A proline on one of the target's helices sits at the centre of this site, with both helices of the binder resting against it. The target is a Toprim-like protein from Bacteroidales, possibly just one domain of it, and the design is a 66-residue minibinder. Every structure and every verdict on binding here comes from computation, and none from measurement.

Target: MKRSGKPMASASGARRLTGISDTLPPHLQKYLTEERCINIEKAMPFLRCISYEVGGRHYQAIGFANQSGGYELRDSGSFKGTIAPKDITPIFTDRTEPVCIFEGFMDFLSFLSMKEEITNHCLVMNSVSNVARTIRYLNDRHLTHIRAFLDNDEAGRRAVQDFIKAGFHVEDMNIHYKDFKDLNEYHVSRVREQQKRKAQKQTHISITGQNKKSKQVKLKMK

Starting binder: SAAAELELLPRIRKNLRERVQRFIRRNFDSPPDARSGREIRRALRAYYRVSRMYRRILRRLERAAQ

Here is the predicted structure of the unmutated complex.
Amino acid sequence: MKRSGKPMASASGARRLTGISDTLPPHLQKYLTEERCINIEKAMPFLRCISYEVGGRHYQAIGFANQSGGYELRDSGSFKGTIAPKDITPIFTDRTEPVCIFEGFMDFLSFLSMKEEITNHCLVMNSVSNVARTIRYLNDRHLTHIRAFLDNDEAGRRAVQDFIKAGFHVEDMNIHYKDFKDLNEYHVSRVREQQKRKAQKQTHISITGQNKKSKQVKLKMK
Amino acid sequence: SAAAELELLPRIRKNLRERVQRFIRRNFDSPPDARSGREIRRALRAYYRVSRMYRRILRRLERAAQ
């Protein structure tokens, strides 16, 4: 009998899929819109609510499907998980290069939220462990030019090097968010900055309008 | 009328979202092709258009309530 200290019972029964829905409960919607600043209208066609069970406890998470029928999972906070199997997620495969490569689906949803229209072939790796699958996908389609939207960490930098060594023309897009851990953190920062500017404009316009009323009343002293 | 649109647009939006999800799943069937990507994009554009229409109606109702 083979016994592992943590993983056998946990890993194989860790996340048993019990349900899939195309609507999200309010707390997951709030997580996406408020914490991650995702445009939920744009994002919902790519997302499911995944109900799953671990050790008799029931959970719901945001699910993002991959090409093998598994799901990447996010819940509030820092939770990340997977419903096996692991794989990549190609999107907009009718488009040509450069192929936009994202490390995780939250990065893809950030990109989707930033852009008026996506004009690129997109591929979500779902993990830097899927670089080999990504290279195979690109080679099978004779695609050689990529834009990498990977995390600003050692694993992301190593993945870019792996693409370069495999012969791809790589634009490393992390130059645009060097001060942030990932594309989503950068996106959140920009959205919150924009919200601050809008609130300041709203207050300024309201104050200016009140001042104009006061001046008009004074001028109409007859 | 706004009342008819409030009943109809959410159902159309849901159906379009489901269509996008079906096309995404079909895109995973081997071998994927350029047609699958076009179908996803077209369904998404329709979904976004209906979503904008619905949002405009909600804003109109908010203004009228003031």

That proline is Pro45, covered by the binder's Arg17 and Val20 from the first helix and Leu44 and Tyr47 from the second. The target's Phe46 and Phe92 extend the nonpolar surface, while its Asp22, Glu41, Asp94 and Glu117 pair with binder arginines. The starting design is our first lead.

Q: Is the predicted effect on affinity of proline 10 to tyrosine, glutamine 21 to arginine and glycine 37 to lysine positive, negative, or null?

A: Strongly negative. In the current lead, Pro10 has no lasting contact, Gln21 hydrogen-bonds to the backbone of target Leu47, and Gly37 grazes target Phe92, Thr93 and Asp94. The variant cannot be placed reliably on the target, so contacts cannot tell us which substitution is responsible.

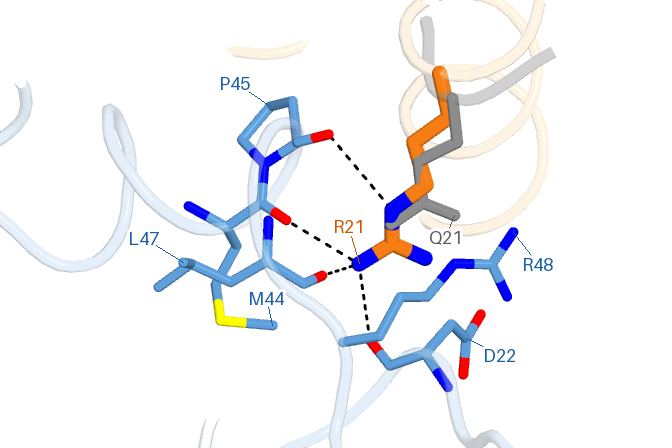
Glutamine 21 to arginine, with the old side chain gray, the new one orange, and target residues including Asp22, Leu47 and Arg48 blue. The close-ups each come from a single predicted structure, whose polar contacts are dashed; the text follows the consensus of the predictions, so the two can differ.

Q: True or false: with glycine 37 to lysine alone, the binder is predicted to hold the target less tightly than the current lead does.

A: True, far less tightly. This substitution by itself leaves no trustworthy bound arrangement. Glycine has no side chain, which probably lets the second helix lie close to the target loop from Phe92 to Asp94, where a long lysine would not fit.

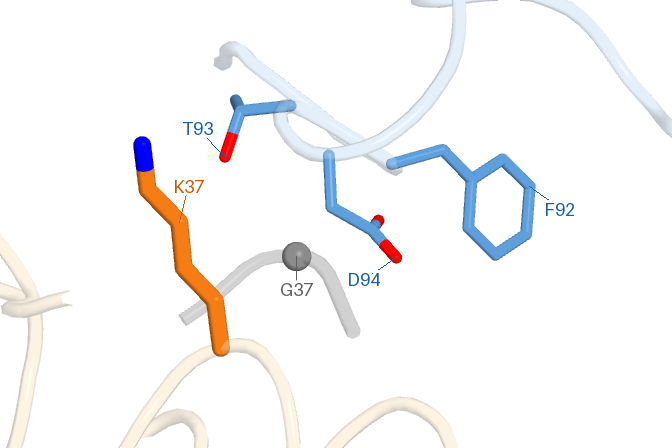
Glycine 37 to lysine, beside target Phe92, Thr93 and Asp94.

Q: If a variant with glutamine 21 to histidine, glycine 37 to leucine and arginine 38 to glutamate were built, would we expect it to outbind the current lead?

A: Probably not; it is predicted to fall far short. Again the model finds no convincing placement. Leucine may crowd the same loop, and glutamate would put a negative charge where binder Arg38 rests against target Asp94, but these effects cannot be separated from the histidine's.

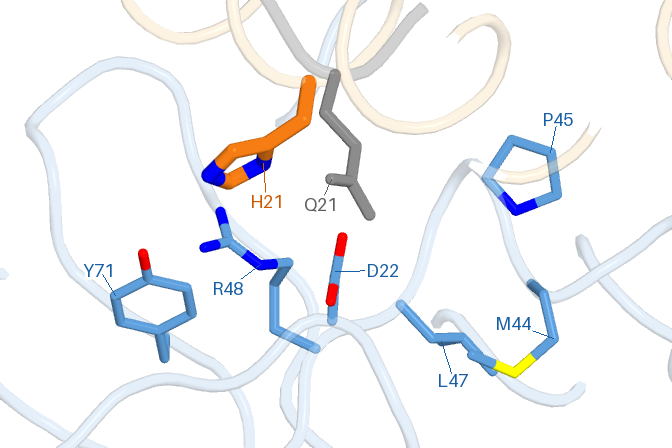
Glutamine 21 to histidine, with the variant overlaid on the earlier pose, near target Asp22, Leu47 and Arg48.

Q: Do glutamine 21 to arginine, phenylalanine 28 to tryptophan and tyrosine 54 to arginine have a positive, negative, or null effect on computed affinity?

A: Positive, and this variant becomes the current lead. Arg21 keeps glutamine's hydrogen bond to target Leu47, adds others to the backbone of Met44 and Pro45, and forms a salt bridge with Asp22, despite the nearby positive charge of Arg48. Trp28 covers the same target patch as phenylalanine (Ala65, Asn66, Gln67, Thr89 and Pro90), and its ring NH allows a hydrogen bond to the Pro90 backbone.

Binder Arg54, like the tyrosine, has no steady partner in this model. Elsewhere, binder Lys14 meets target Asp22 and binder Glu18 pairs with target Arg48, while binder Ala34 leaves target Asp94. The new bonds at 21 and 28 plausibly explain the gain, though neither substitution is tested alone.

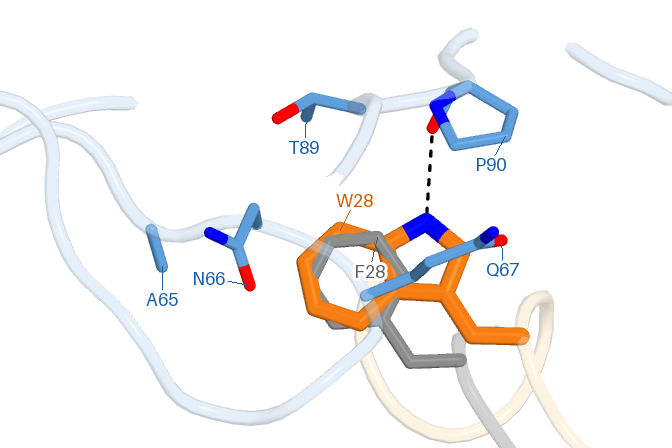
Phenylalanine 28 to tryptophan, among target Ala65, Asn66, Gln67, Thr89 and Pro90.

Q: True or false: arginine 13 to methionine loosens predicted binding relative to the current lead.

A: False; the modelled binding is tighter, and Met13 is carried forward. Both side chains only brush target Glu41 from the first helix, so the contacts do not explain the improvement.

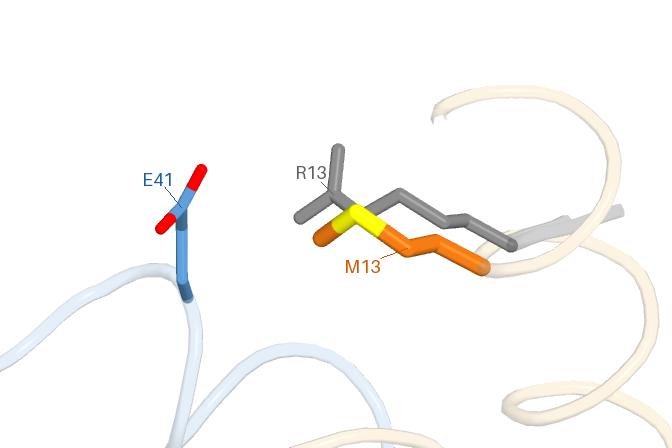
Arginine 13 to methionine, near target Glu41.

Q: Would a variant with methionine 13 to asparagine, serine 51 to histidine and arginine 52 to lysine be expected to beat the current lead?

A: Probably not; it trails badly in the prediction. Binder Ser51 hydrogen-bonds to target Glu41, whereas histidine only leans on it. A salt bridge to Glu41, which binder Arg54 makes in the current lead, also disappears. Asn13 loses methionine's faint contact, and position 52 has no steady contact either way. Disruption around Glu41 is a reasonable guess at the cause.

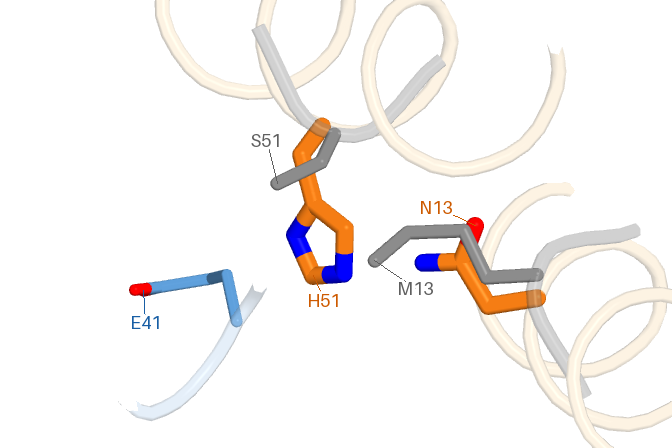
Serine 51 to histidine and methionine 13 to asparagine, around target Glu41.

Q: Taken together, are isoleucine 40 to tyrosine, arginine 41 to lysine and leucine 44 to lysine positive, negative, or null for predicted affinity?

A: Negative, by a wide margin, and no dependable complex emerges. In the current lead, Ile40 lies against target Phe92, Arg41 pairs with target Asp94, and Leu44 nestles among target Pro45, Phe46 and Phe92. Burying lysine's charge in that greasy patch is probably costly, although the other substitutions may contribute.

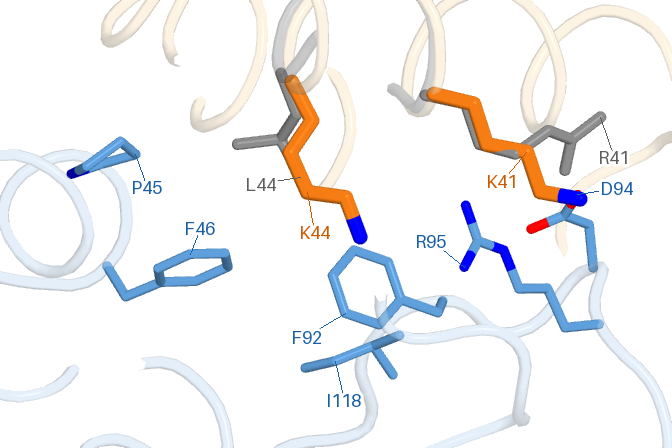
Leucine 44 to lysine and arginine 41 to lysine, overlaid on the earlier pose, with target Pro45, Phe46, Phe92 and Asp94.

Q: True or false: a variant with phenylalanine 23 to alanine, alanine 34 to proline and serine 51 to leucine is computed to bind less tightly than the current lead.

A: False; it is predicted to bind more tightly, and all three substitutions are kept. Leu51 trades serine's hydrogen bond for packing against target Glu41, while binder Tyr47 stops packing there. Pro34 skims target Asp94, and position 23 has no lasting contact before or after. Leucine favors helices and proline often suits a helix's first turn, so a steadier second helix may help, but the credit cannot be divided.

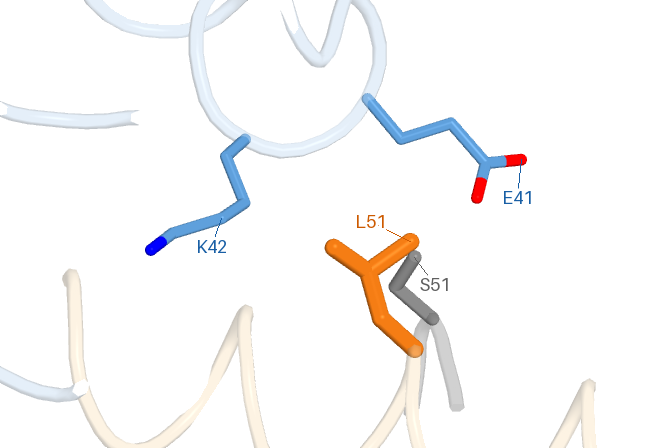
Serine 51 to leucine, beside target Glu41 and Lys42.

Q: Suppose we build lysine 14 to threonine, arginine 21 to alanine and tyrosine 48 to leucine. Should that outbind the current lead?

A: Probably not; its predicted binding is much weaker. Ala21 gives up arginine's salt bridge and backbone hydrogen bonds. Thr14 hardly reaches target Asp22, and binder Arg17 loses its bridge to that residue too. Leu48 still touches target Lys42 but lacks a hydroxyl to bond with its backbone. The combined loss of polar anchors likely explains the drop.

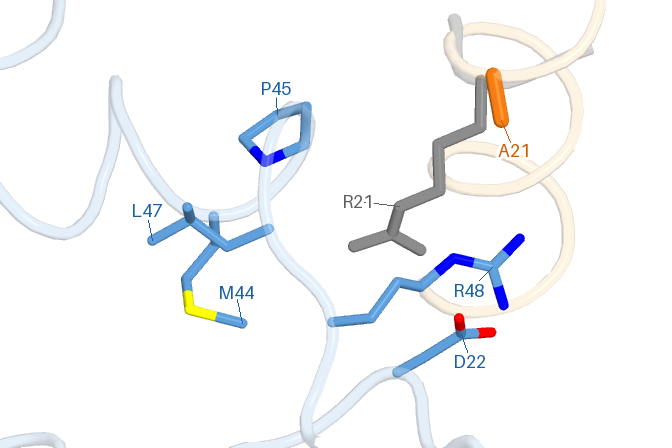
Arginine 21 to alanine, with target Asp22, Met44, Pro45, Leu47 and Arg48.

Q: Is the modelled effect on affinity of arginine 21 to alanine, tryptophan 28 to methionine and glutamate 62 to methionine positive, negative, or null?

A: Negative. The Arg21 network vanishes again, along with binder Arg17's bridge to target Asp22. Met28 retains only target Thr89 from tryptophan's broad patch, and position 62 stays out of contact. New contacts, including a bridge from binder Arg25 to Asp22, apparently do not make up the loss.

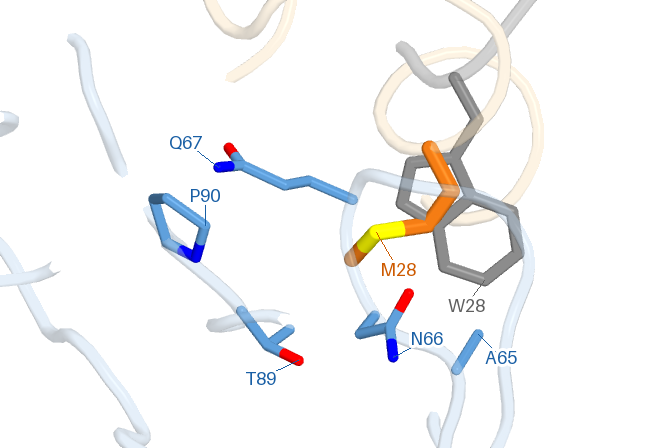
Tryptophan 28 to methionine, with the old binder overlaid on the new pose, near target Ala65, Asn66, Gln67, Thr89 and Pro90.

Q: True or false: glutamate 18 to alanine gives weaker predicted binding than the current lead.

A: False; the predictions are roughly equal, and Glu18 stays. This first-helix glutamate pairs with target Arg48 but also sits near the negative target Asp22. Alanine removes both the attraction and the repulsion, which may cancel.

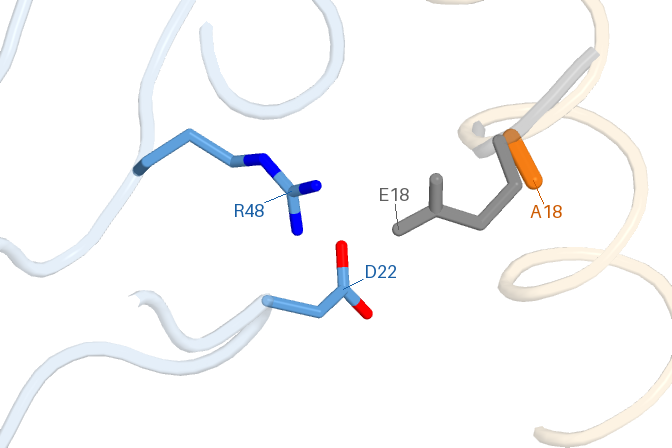
Glutamate 18 to alanine, near target Asp22 and Arg48.

Q: Would arginine 17 to tyrosine, glycine 37 to alanine and tyrosine 47 to tryptophan be expected to improve on the current lead?

A: Probably not; the computed binding falls far behind. Tyr17 still covers target Pro45 but forfeits the salt bridge to Asp22. Trp47 keeps the hydrogen bond to the target's Glu41 backbone but leaves Pro45. Ala37 now presses on target Thr93 and Asp94, and binder Asn27 loses its bond to Thr93. Even a methyl group may crowd this loop, though the variant does not isolate that effect.

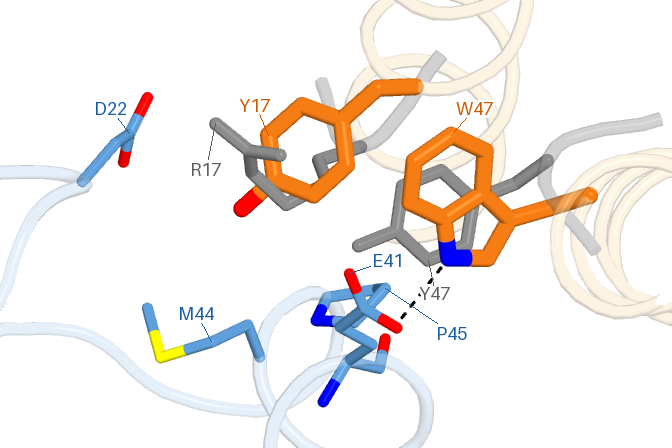
Arginine 17 to tyrosine and tyrosine 47 to tryptophan, with target Asp22, Glu41, Met44 and Pro45.

Q: Is isoleucine 24 to methionine positive, negative, or null for predicted affinity?

A: Essentially null, so Ile24 remains. Both side chains reach from the first helix to target Phe46, and the longer methionine also meets target Ile91. Either nonpolar residue seems to serve, and an extra contact need not bring a gain.

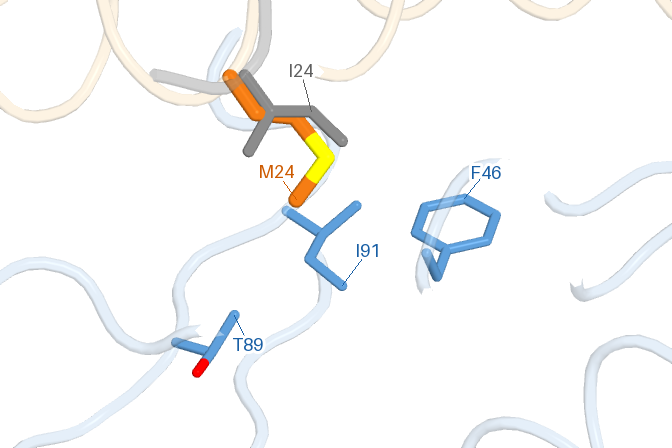
Isoleucine 24 to methionine, near target Phe46, Thr89 and Ile91.

Q: True or false: arginine 21 to serine, leucine 44 to proline and tyrosine 48 to phenylalanine together weaken modelled binding.

A: True, and greatly. The binder shifts on the target. Ser21 bonds only to target Arg48, and Pro44 keeps target Phe92 while losing Pro45 and Phe46. Phe48 rests on target Lys42 and Leu112 without tyrosine's hydrogen bond, and binder Arg17 and Arg41 lose their salt bridges. A mid-helix proline may distort the second helix, compounding these losses.

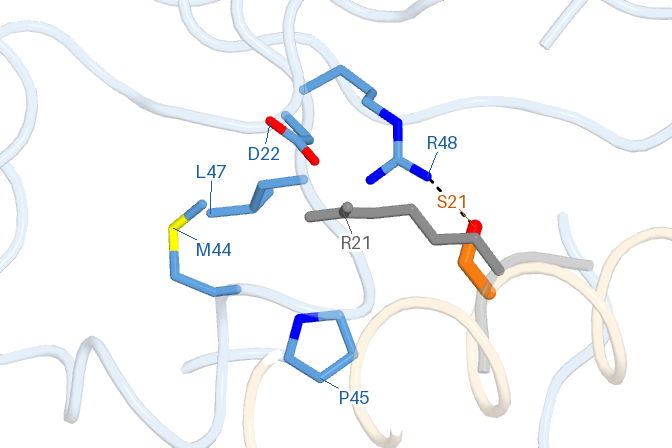
Arginine 21 to serine, with target Asp22, Met44, Pro45, Leu47 and Arg48.

Q: If built, would a variant with lysine 14 to aspartate, arginine 17 to isoleucine and tyrosine 48 to proline be likely to outbind the current lead?

A: Probably not; it is predicted to be far weaker. The binder adopts a different pose, with none of the new residues holding the target. Plausibly, removing positive charge and adding an acid near target Asp22 unseats the first helix, while proline disrupts the second and ends its bond to target Lys42.

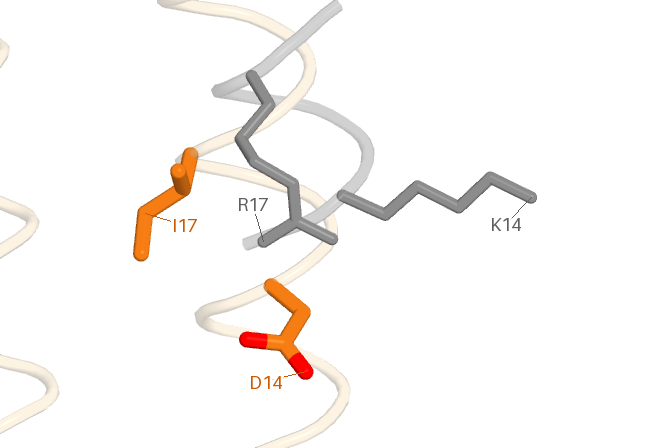
Arginine 17 to isoleucine and lysine 14 to aspartate, with the old binder overlaid on the new pose and no target residue near enough to draw.

Q: Is the expected effect of lysine 14 to valine on affinity positive, negative, or null?

A: Null, or close to it, and Lys14 is retained. Lysine lies against target Asp22 without a salt bridge, and the shorter valine scarcely reaches it. That contact evidently contributes little.

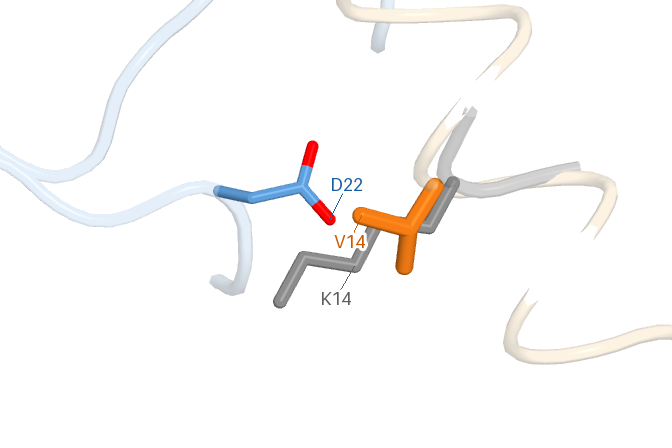
Lysine 14 to valine, beside target Asp22.

The best design overall is the lead that carries Met13, Arg21, Ala23, Trp28, Pro34, Leu51 and Arg54, and it is predicted to bind far better than the start, with a confidently modelled interface.

Final binder: SAAAELELLPRIMKNLRERVRRAIRRNWDSPPDPRSGREIRRALRAYYRVLRMRRRILRRLERAAQ

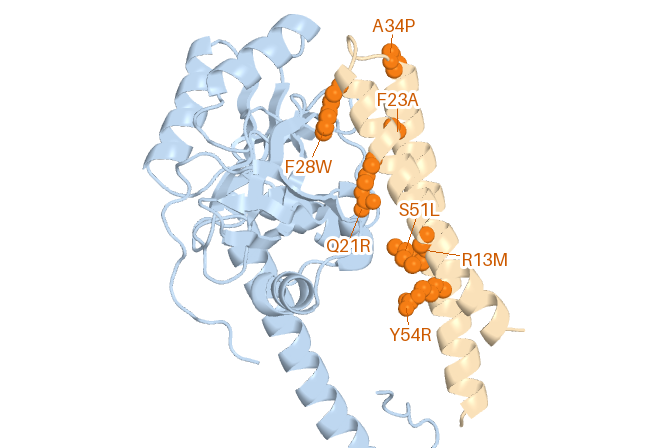
The final complex, with the target pale blue, the binder pale orange, and side chains that differ from the start as orange spheres.

What does this target want from a binder? The predictions favor a nonpolar centre, with binder Val20, Ile24, Ile40, Leu44 and Tyr47 covering target Pro45, Phe46 and Phe92. Around it they favor side chains that hydrogen-bond to the target's backbone: arginine at 21, tryptophan at 28 and tyrosines at 47 and 48. Binder arginines meet the acidic rim, with 17 and 21 at target Asp22, 41 at Asp94, 45 at Glu117 and 54 at Glu41. Much of this is inferred from contacts and grouped substitutions, whereas the preference for methionine over arginine at 13 is isolated but unexplained.

Binder positions 14, 18 and 24 tolerate valine, alanine and methionine, respectively. The predictions favor keeping glycine at 37, where lysine alone is very damaging and every variant with a side chain fares badly. They also argue against charge in the nonpolar centre, proline in the middle of the second helix, and short side chains at 21.